The target, small ribosomal subunit protein uS8c: MVNDTISDMLTRIRNANLAKKTSVSLPKTKVHEKMCQILEQEGFIKTFSFSETNTNELIVDLKYQDFASFGNYGVGKPCITNLKRISKPGLRIYTNSREIPKVLGGMGILILSTSKGLMTDRQARKLCLGGEILCSVW

The starting design, a 92-residue helical minibinder: GIEEEMEEIVADISQDLDAELAKGSISKKEKKKIIKLARKDIMLGILLRQLLTLRNMIKEAKSKKDKKKYKKAYKQTKKQFKEAYKKYLKDQ

The site spanned strands and loops of the target. From the binder's helix 3, I42, M43 and I46 lay against a hydrophobic patch that included target I86 and I93, while Q50, T53 and L54 gathered around target L104. From helix 4, K69 and Y70 rested on target M107, Q80 hydrogen-bonded to the backbone of target K102, and K87 formed a salt bridge with target E99.

All structures and outcomes here came from computation, and none was measured in an experiment. Each trial edited the best binder so far, called the parent, and was compared with it.

## Trial 1: R49->L

With R49->L, in helix 3, predicted affinity rose sharply. The arginine had made no stable contact, whereas the leucine packed against target W138. A compact hydrophobic side chain probably suited the indole ring better than a long, charged one. Binder M43 lost its contacts with target I93 and I133, but helix 1 gained polar ones: E5 with the backbone of target G90, D12 with target R14, and D16 with target N82. The edit was carried forward.

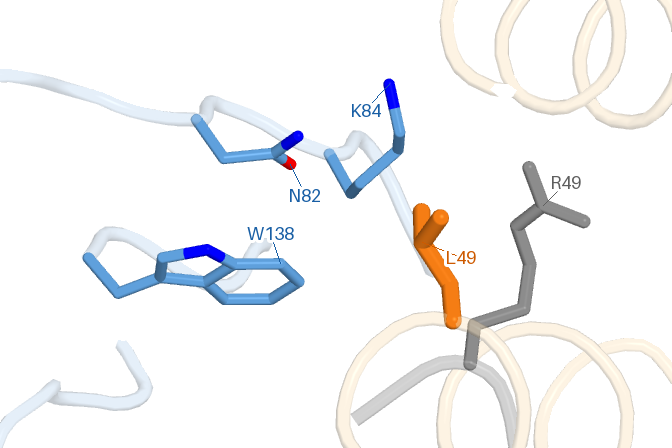
R49->L, with the old side chain in gray, the new one in orange, and target N82, K84 and W138 in blue. Throughout, dashed lines are the polar contacts of just the one model drawn; a bond that most other predictions lack is treated as absent in the text.

## Trial 2: Q50->I

Q50->I came out behind in the prediction and was dropped. At this helix 3 position, both side chains packed against target V103, L104 and W138, but only glutamine hydrogen-bonded to the L104 backbone. Isoleucine has no polar group to offer a loop's backbone, which likely explained the loss.

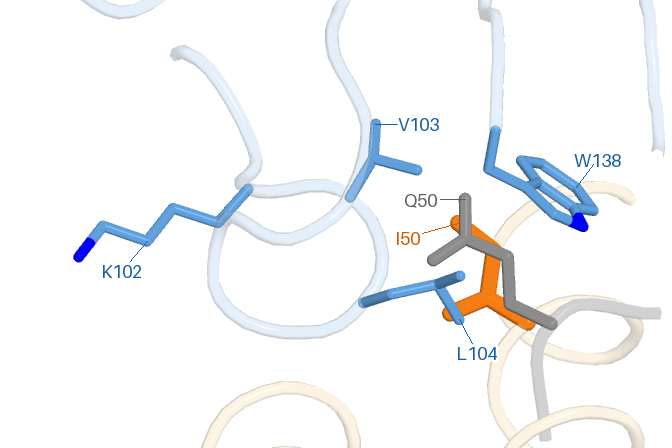
Q50->I beside target K102, V103, L104 and W138.

## Trial 3: D12->G

D12->G made the design less likely to bind, by the model, so the parent stayed. From helix 1, the aspartate had formed salt bridges with target R14 and K84, while glycine only grazed K84. Losing an acid opposite these basic residues was the probable cost, although glycine also tends to destabilize helices.

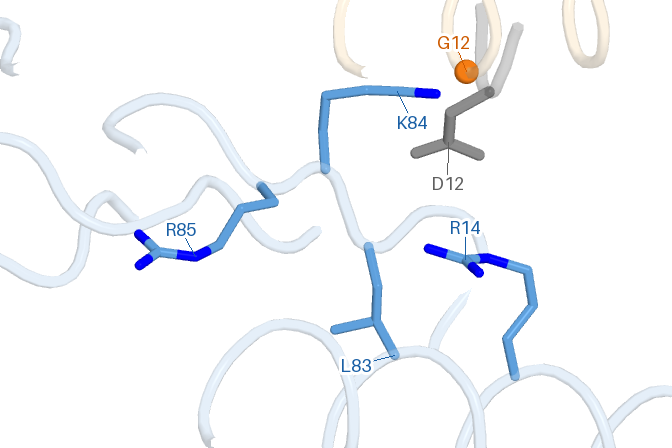
D12->G with target R14, L83, K84 and R85.

## Trial 4: E5->Q

E5->Q left predicted affinity about the same and was not kept. The helix 1 glutamate had formed a salt bridge with target K88 and a hydrogen bond to the backbone of target G90. Glutamine retained only the packing against K88, suggesting that those polar contacts added little.

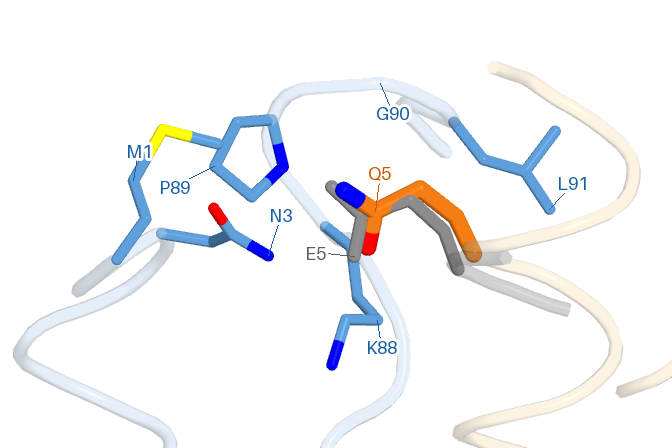
E5->Q near target K88, P89, G90 and L91.

## Trial 5: E8->N

Predicted affinity fell with E8->N, and the edit was discarded. The glutamate, also in helix 1, had paired with target K88, which the shorter, neutral asparagine scarcely reached. Binder E5 also lost its hydrogen bond to target G90, and binder L49 its contact with target W138, so the cost may have extended beyond the salt bridge.

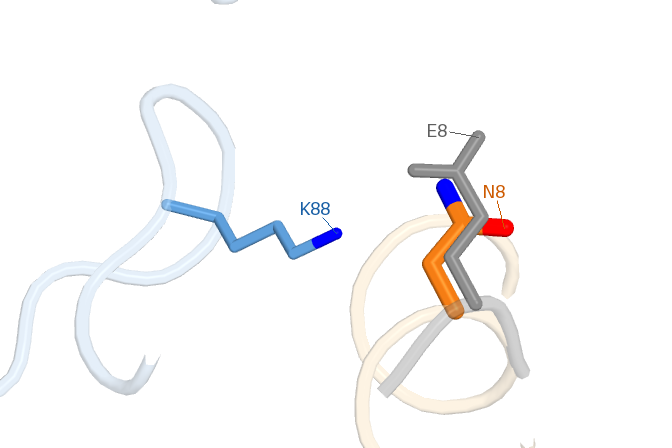
E8->N and target K88.

## Trial 6: E8->D/L54->Q

E8->D/L54->Q finished behind the parent in the prediction and was set aside. Aspartate preserved the salt bridge with target K88, and glutamine still lay against target L104, but binder L49 and K69 lost touch with target W138 and M107, respectively. A polar amide may have been a poor partner for L104, or the shorter acid may have shifted the binder. This trial could not separate the two.

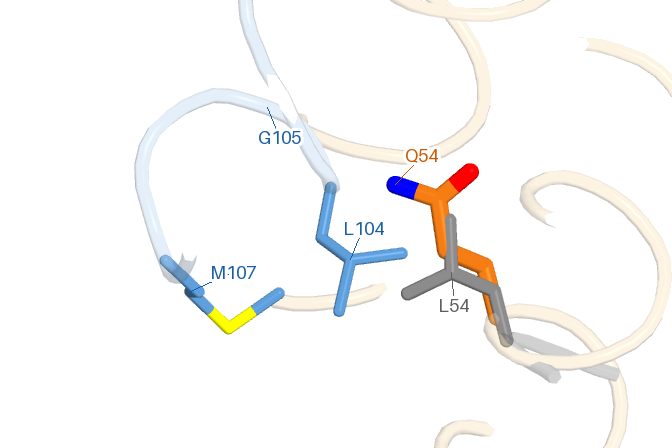
L54->Q with target L104, G105 and M107.

## Trial 7: I2->T/I9->E

I2->T/I9->E came out ahead in the prediction, and both helix 1 edits were carried forward. Position 2 only brushed target G90, before and after. At position 9, isoleucine had packed against target K88, while glutamate made glancing contact with target R85 and K88. An acid may have suited those basic surroundings, but the contacts did not clearly explain the gain, and neither edit was tested alone.

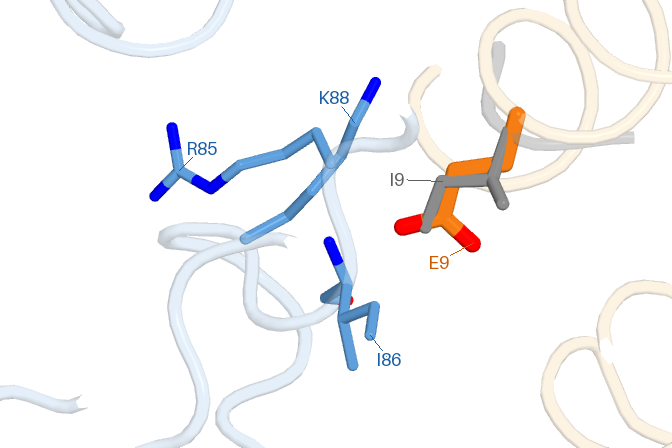
I9->E beside target R85, I86 and K88.

## Trial 8: E20->M/T53->I

Predicted affinity fell steeply with E20->M/T53->I, leaving the parent in place. Position 20 had no lasting target contact in either form. Isoleucine at 53 kept the threonine's contact with target L104 and added target W138, but binder D12 lost its salt bridge with target R14, and binder D12 and I13 stopped packing against target K84. Extra bulk on helix 3 might have displaced helix 1, though the methionine could also have contributed.

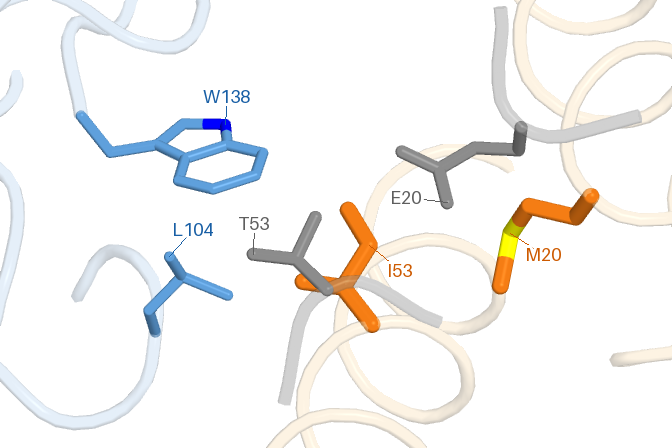
T53->I and E20->M with target L104 and W138.

## Trial 9: L47->Y

By the model, L47->Y made the design more likely to bind, and this variant became the parent. The helix 3 leucine had made no stable contact, and tyrosine only skimmed target P101. In helix 4, however, Q76 gained packing against target K102, and Q80 against target P101. The larger ring may have helped indirectly, by settling that helix against the target's loop.

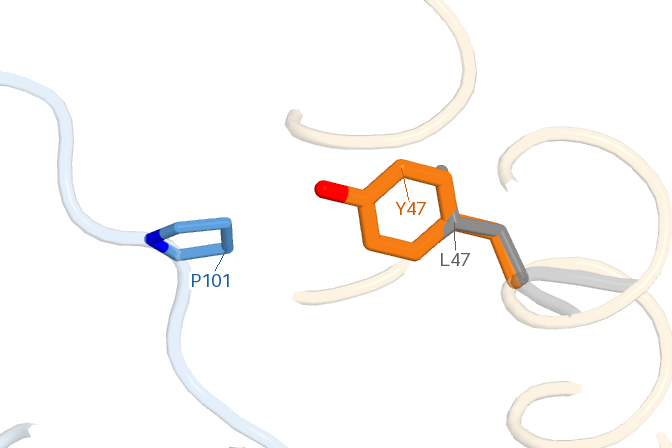
L47->Y next to target P101.

## Trial 10: E83->K

E83->K came out level in the prediction and was not adopted. The helix 4 glutamate had lacked a regular partner, whereas lysine formed a salt bridge with target E99. Exposed charge pairs often gain little over their interactions with water, and binder I46 also lost contact with target W138, which may have offset any benefit.

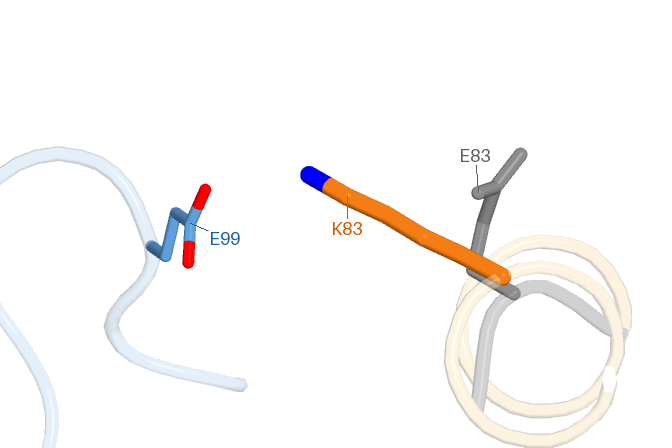
E83->K and target E99.

## Trial 11: E8->D

On its own, E8->D made little difference to predicted affinity, and the parent stayed. Neither acid held a steady target contact in this background, and in the variant binder E9 paired with target K88. This hinted that L54->Q had been the costly edit in trial 6, but only weakly, because E8 had still formed a salt bridge in that earlier parent.

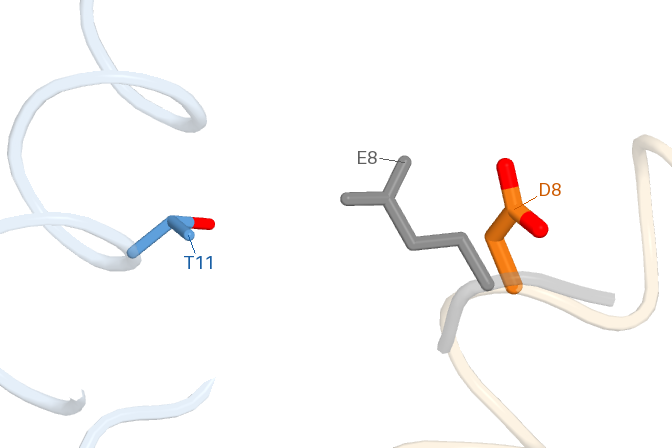
E8->D shown with target T11.

## Trial 12: K69->Y

With K69->Y, in helix 4, the design was about as likely to bind as before, by the model, and the edit was not kept. Both residues packed against target M107. The hydrocarbon stretch of lysine apparently served the methionine as well as an aromatic ring did.

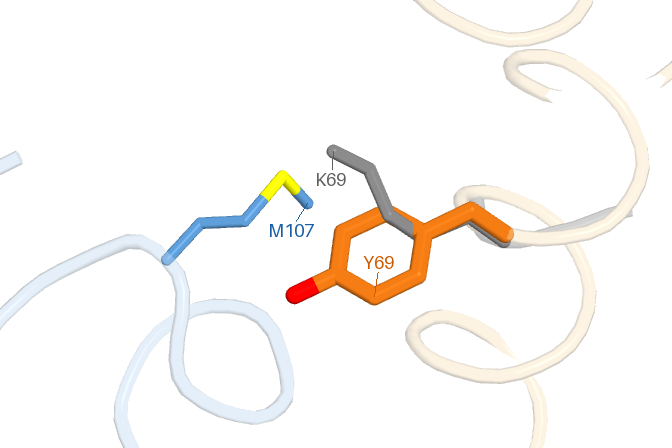
K69->Y beside target M107.

## Trial 13: T2->Y/I42->W

T2->Y/I42->W roughly tied with the parent in the prediction and went no further. Both old residues had touched the target only lightly. Tyrosine now rested on target L91, while tryptophan packed against target I86 and hydrogen-bonded to the backbone of target R85. Meanwhile, binder I13 came away from target K84, and binder I46 from target W138, so the large rings seemed to trade existing contacts for new ones.

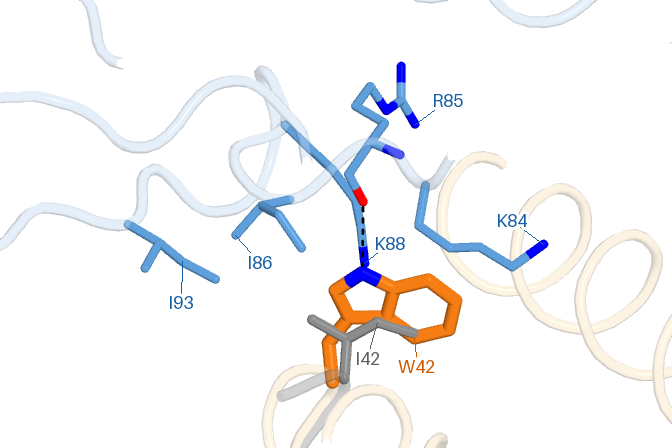
I42->W among target K84, R85, I86, K88 and I93.

## Trial 14: G45->S/L49->I

G45->S/L49->I lowered predicted affinity, and both helix 3 edits were dropped. Serine, like glycine, made no stable target contact, and isoleucine still met target W138. The losses appeared in helix 1, where D12 gave up its salt bridge with target R14 and its packing against target K84, and D16 its hydrogen bond to target N82. Either the added side chain or the altered branching could have changed how the helices sat together.

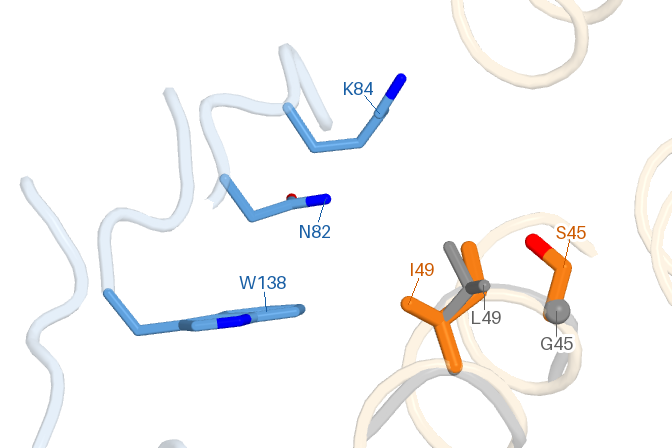
L49->I and G45->S with target N82, K84 and W138.

## Trial 15: D16->F/M57->V

D16->F/M57->V came out far behind in the prediction and was discarded. The aspartate had hydrogen-bonded to target N82 and paired with target K84. Phenylalanine could do neither and merely brushed target T81 and N82. In helix 3, methionine had reached target M107, a contact that the shorter valine lost. Each edit removed a plausible source of affinity, so the blame could not be assigned to one.

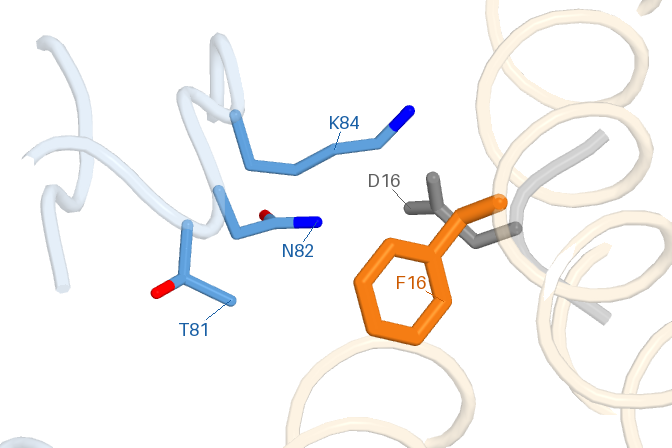
D16->F near target T81, N82 and K84.

## Trial 16: M43->V

Predicted affinity held about steady with M43->V, which was not carried forward. The helix 3 methionine had packed against target I86, while valine only grazed target I86 and I93. Binder I46 also lost its contact with I86, suggesting that close packing on this patch was not essential.

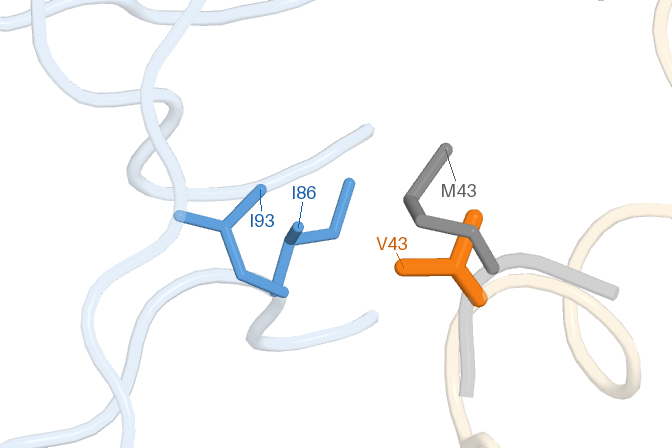
M43->V with target I86 and I93.

## Trial 17: I13->A

I13->A left the design less likely to bind, by the model, and the parent was retained. The helix 1 isoleucine had lain against target K84, which alanine hardly reached. Neighboring binder D12 also lost its packing there and its salt bridge with target R14. Isoleucine probably both covered the lysine's hydrocarbon stem and helped hold the nearby polar contacts in position.

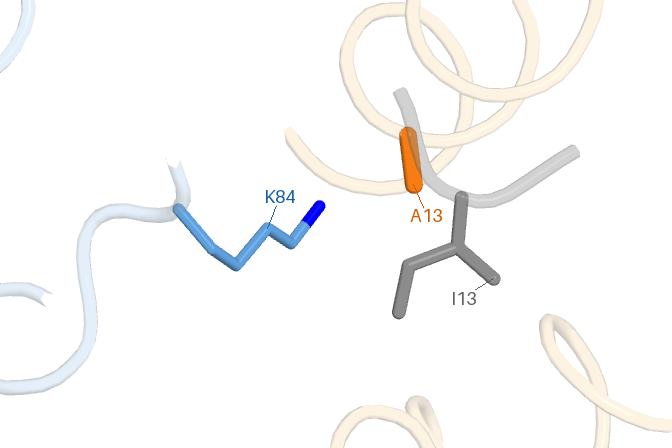
I13->A beside target K84.

## Trial 18: E5->L

E5->L came out even in the prediction and was not taken up. Leucine lost the glutamate's hydrogen bond to target G90, but still packed against target K88 and made a backbone hydrogen bond with it. Together with trial 4, this suggested that position 5 did not need a charge.

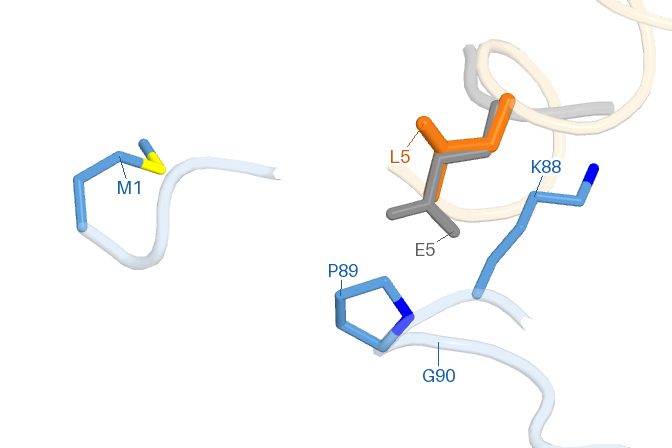
E5->L with target M1, K88, P89 and G90.

## Trial 19: I13->M/L49->F

I13->M/L49->F brought a large fall in predicted affinity, and neither edit was kept. Methionine made only slight contact with target K84, where isoleucine had packed. Phenylalanine reached K84 as well as target W138, while binder D12 lost its packing against the former and binder I46 against the latter. The ring may have crowded its neighbors, though its effect could not be separated from that of the methionine.

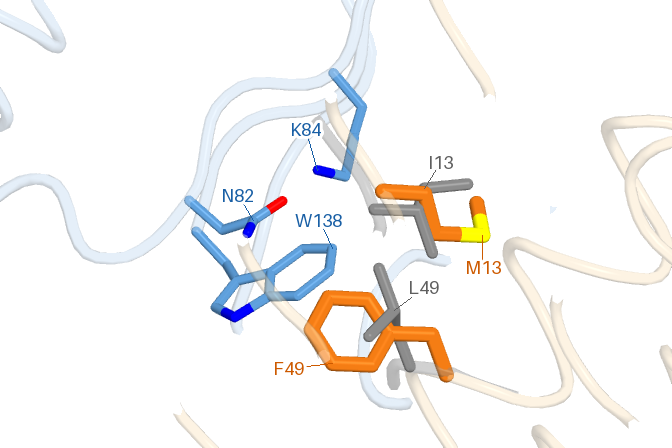
L49->F and I13->M with target N82, K84 and W138.

## The best design and what the target wants

The best design was the one from trial 9. It carried I2->T/I9->E/L47->Y/R49->L and came out far ahead of the start in the prediction, with a confidently modelled interface.

Its sequence: GTEEEMEEEVADISQDLDAELAKGSISKKEKKKIIKLARKDIMLGIYLLQLLTLRNMIKEAKSKKDKKKYKKAYKQTKKQFKEAYKKYLKDQ

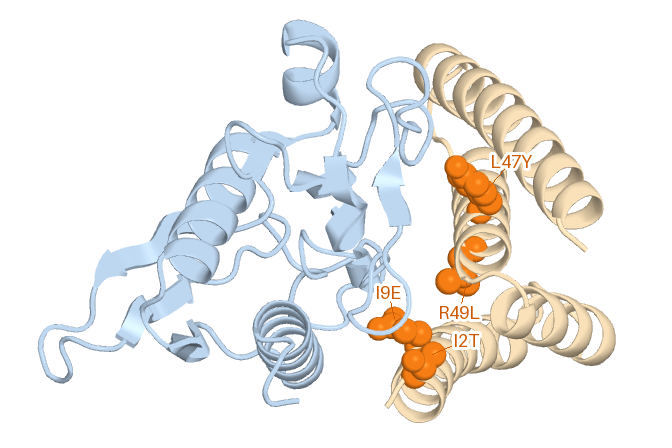
The whole final complex, with the target in pale blue, the binder in pale orange, and side chains that differ from the start as orange spheres.

On binder helix 3, the predictions favored leucine at 49 against target W138, the largest gain from a single edit, and glutamine at 50, which could both pack and hydrogen-bond to the backbone of target L104. They also favored tyrosine at 47, near target P101. Binder T53 and L54 against target L104, and M57 against target M107, seemed worth retaining, although they were changed only in paired edits.

On helix 1, the predictions favored acids facing the target's basic surface: aspartate at 12 for target R14 and K84 and, less certainly, aspartate at 16 for target N82 and K84. Between them, isoleucine at 13 supplied hydrophobic packing against K84. Threonine at 2 and glutamate at 9 were favored as a pair, and an acid at 8 was preferred to asparagine while it paired with target K88. Binder positions 5, 42, 43, 69 and 83 tolerated the replacements tried.

The predictions argued against arginine at binder position 49, losing the amide at 50, and trimming the side chains at 12 or 13. Paired edits that put isoleucine or phenylalanine at 49, or isoleucine at 53, also fared poorly. In each of those pairs, helix 3 kept its contact with target W138 while helix 1 lost some of its own, so the predictions favored packing at W138 that left the contacts around target K84 intact.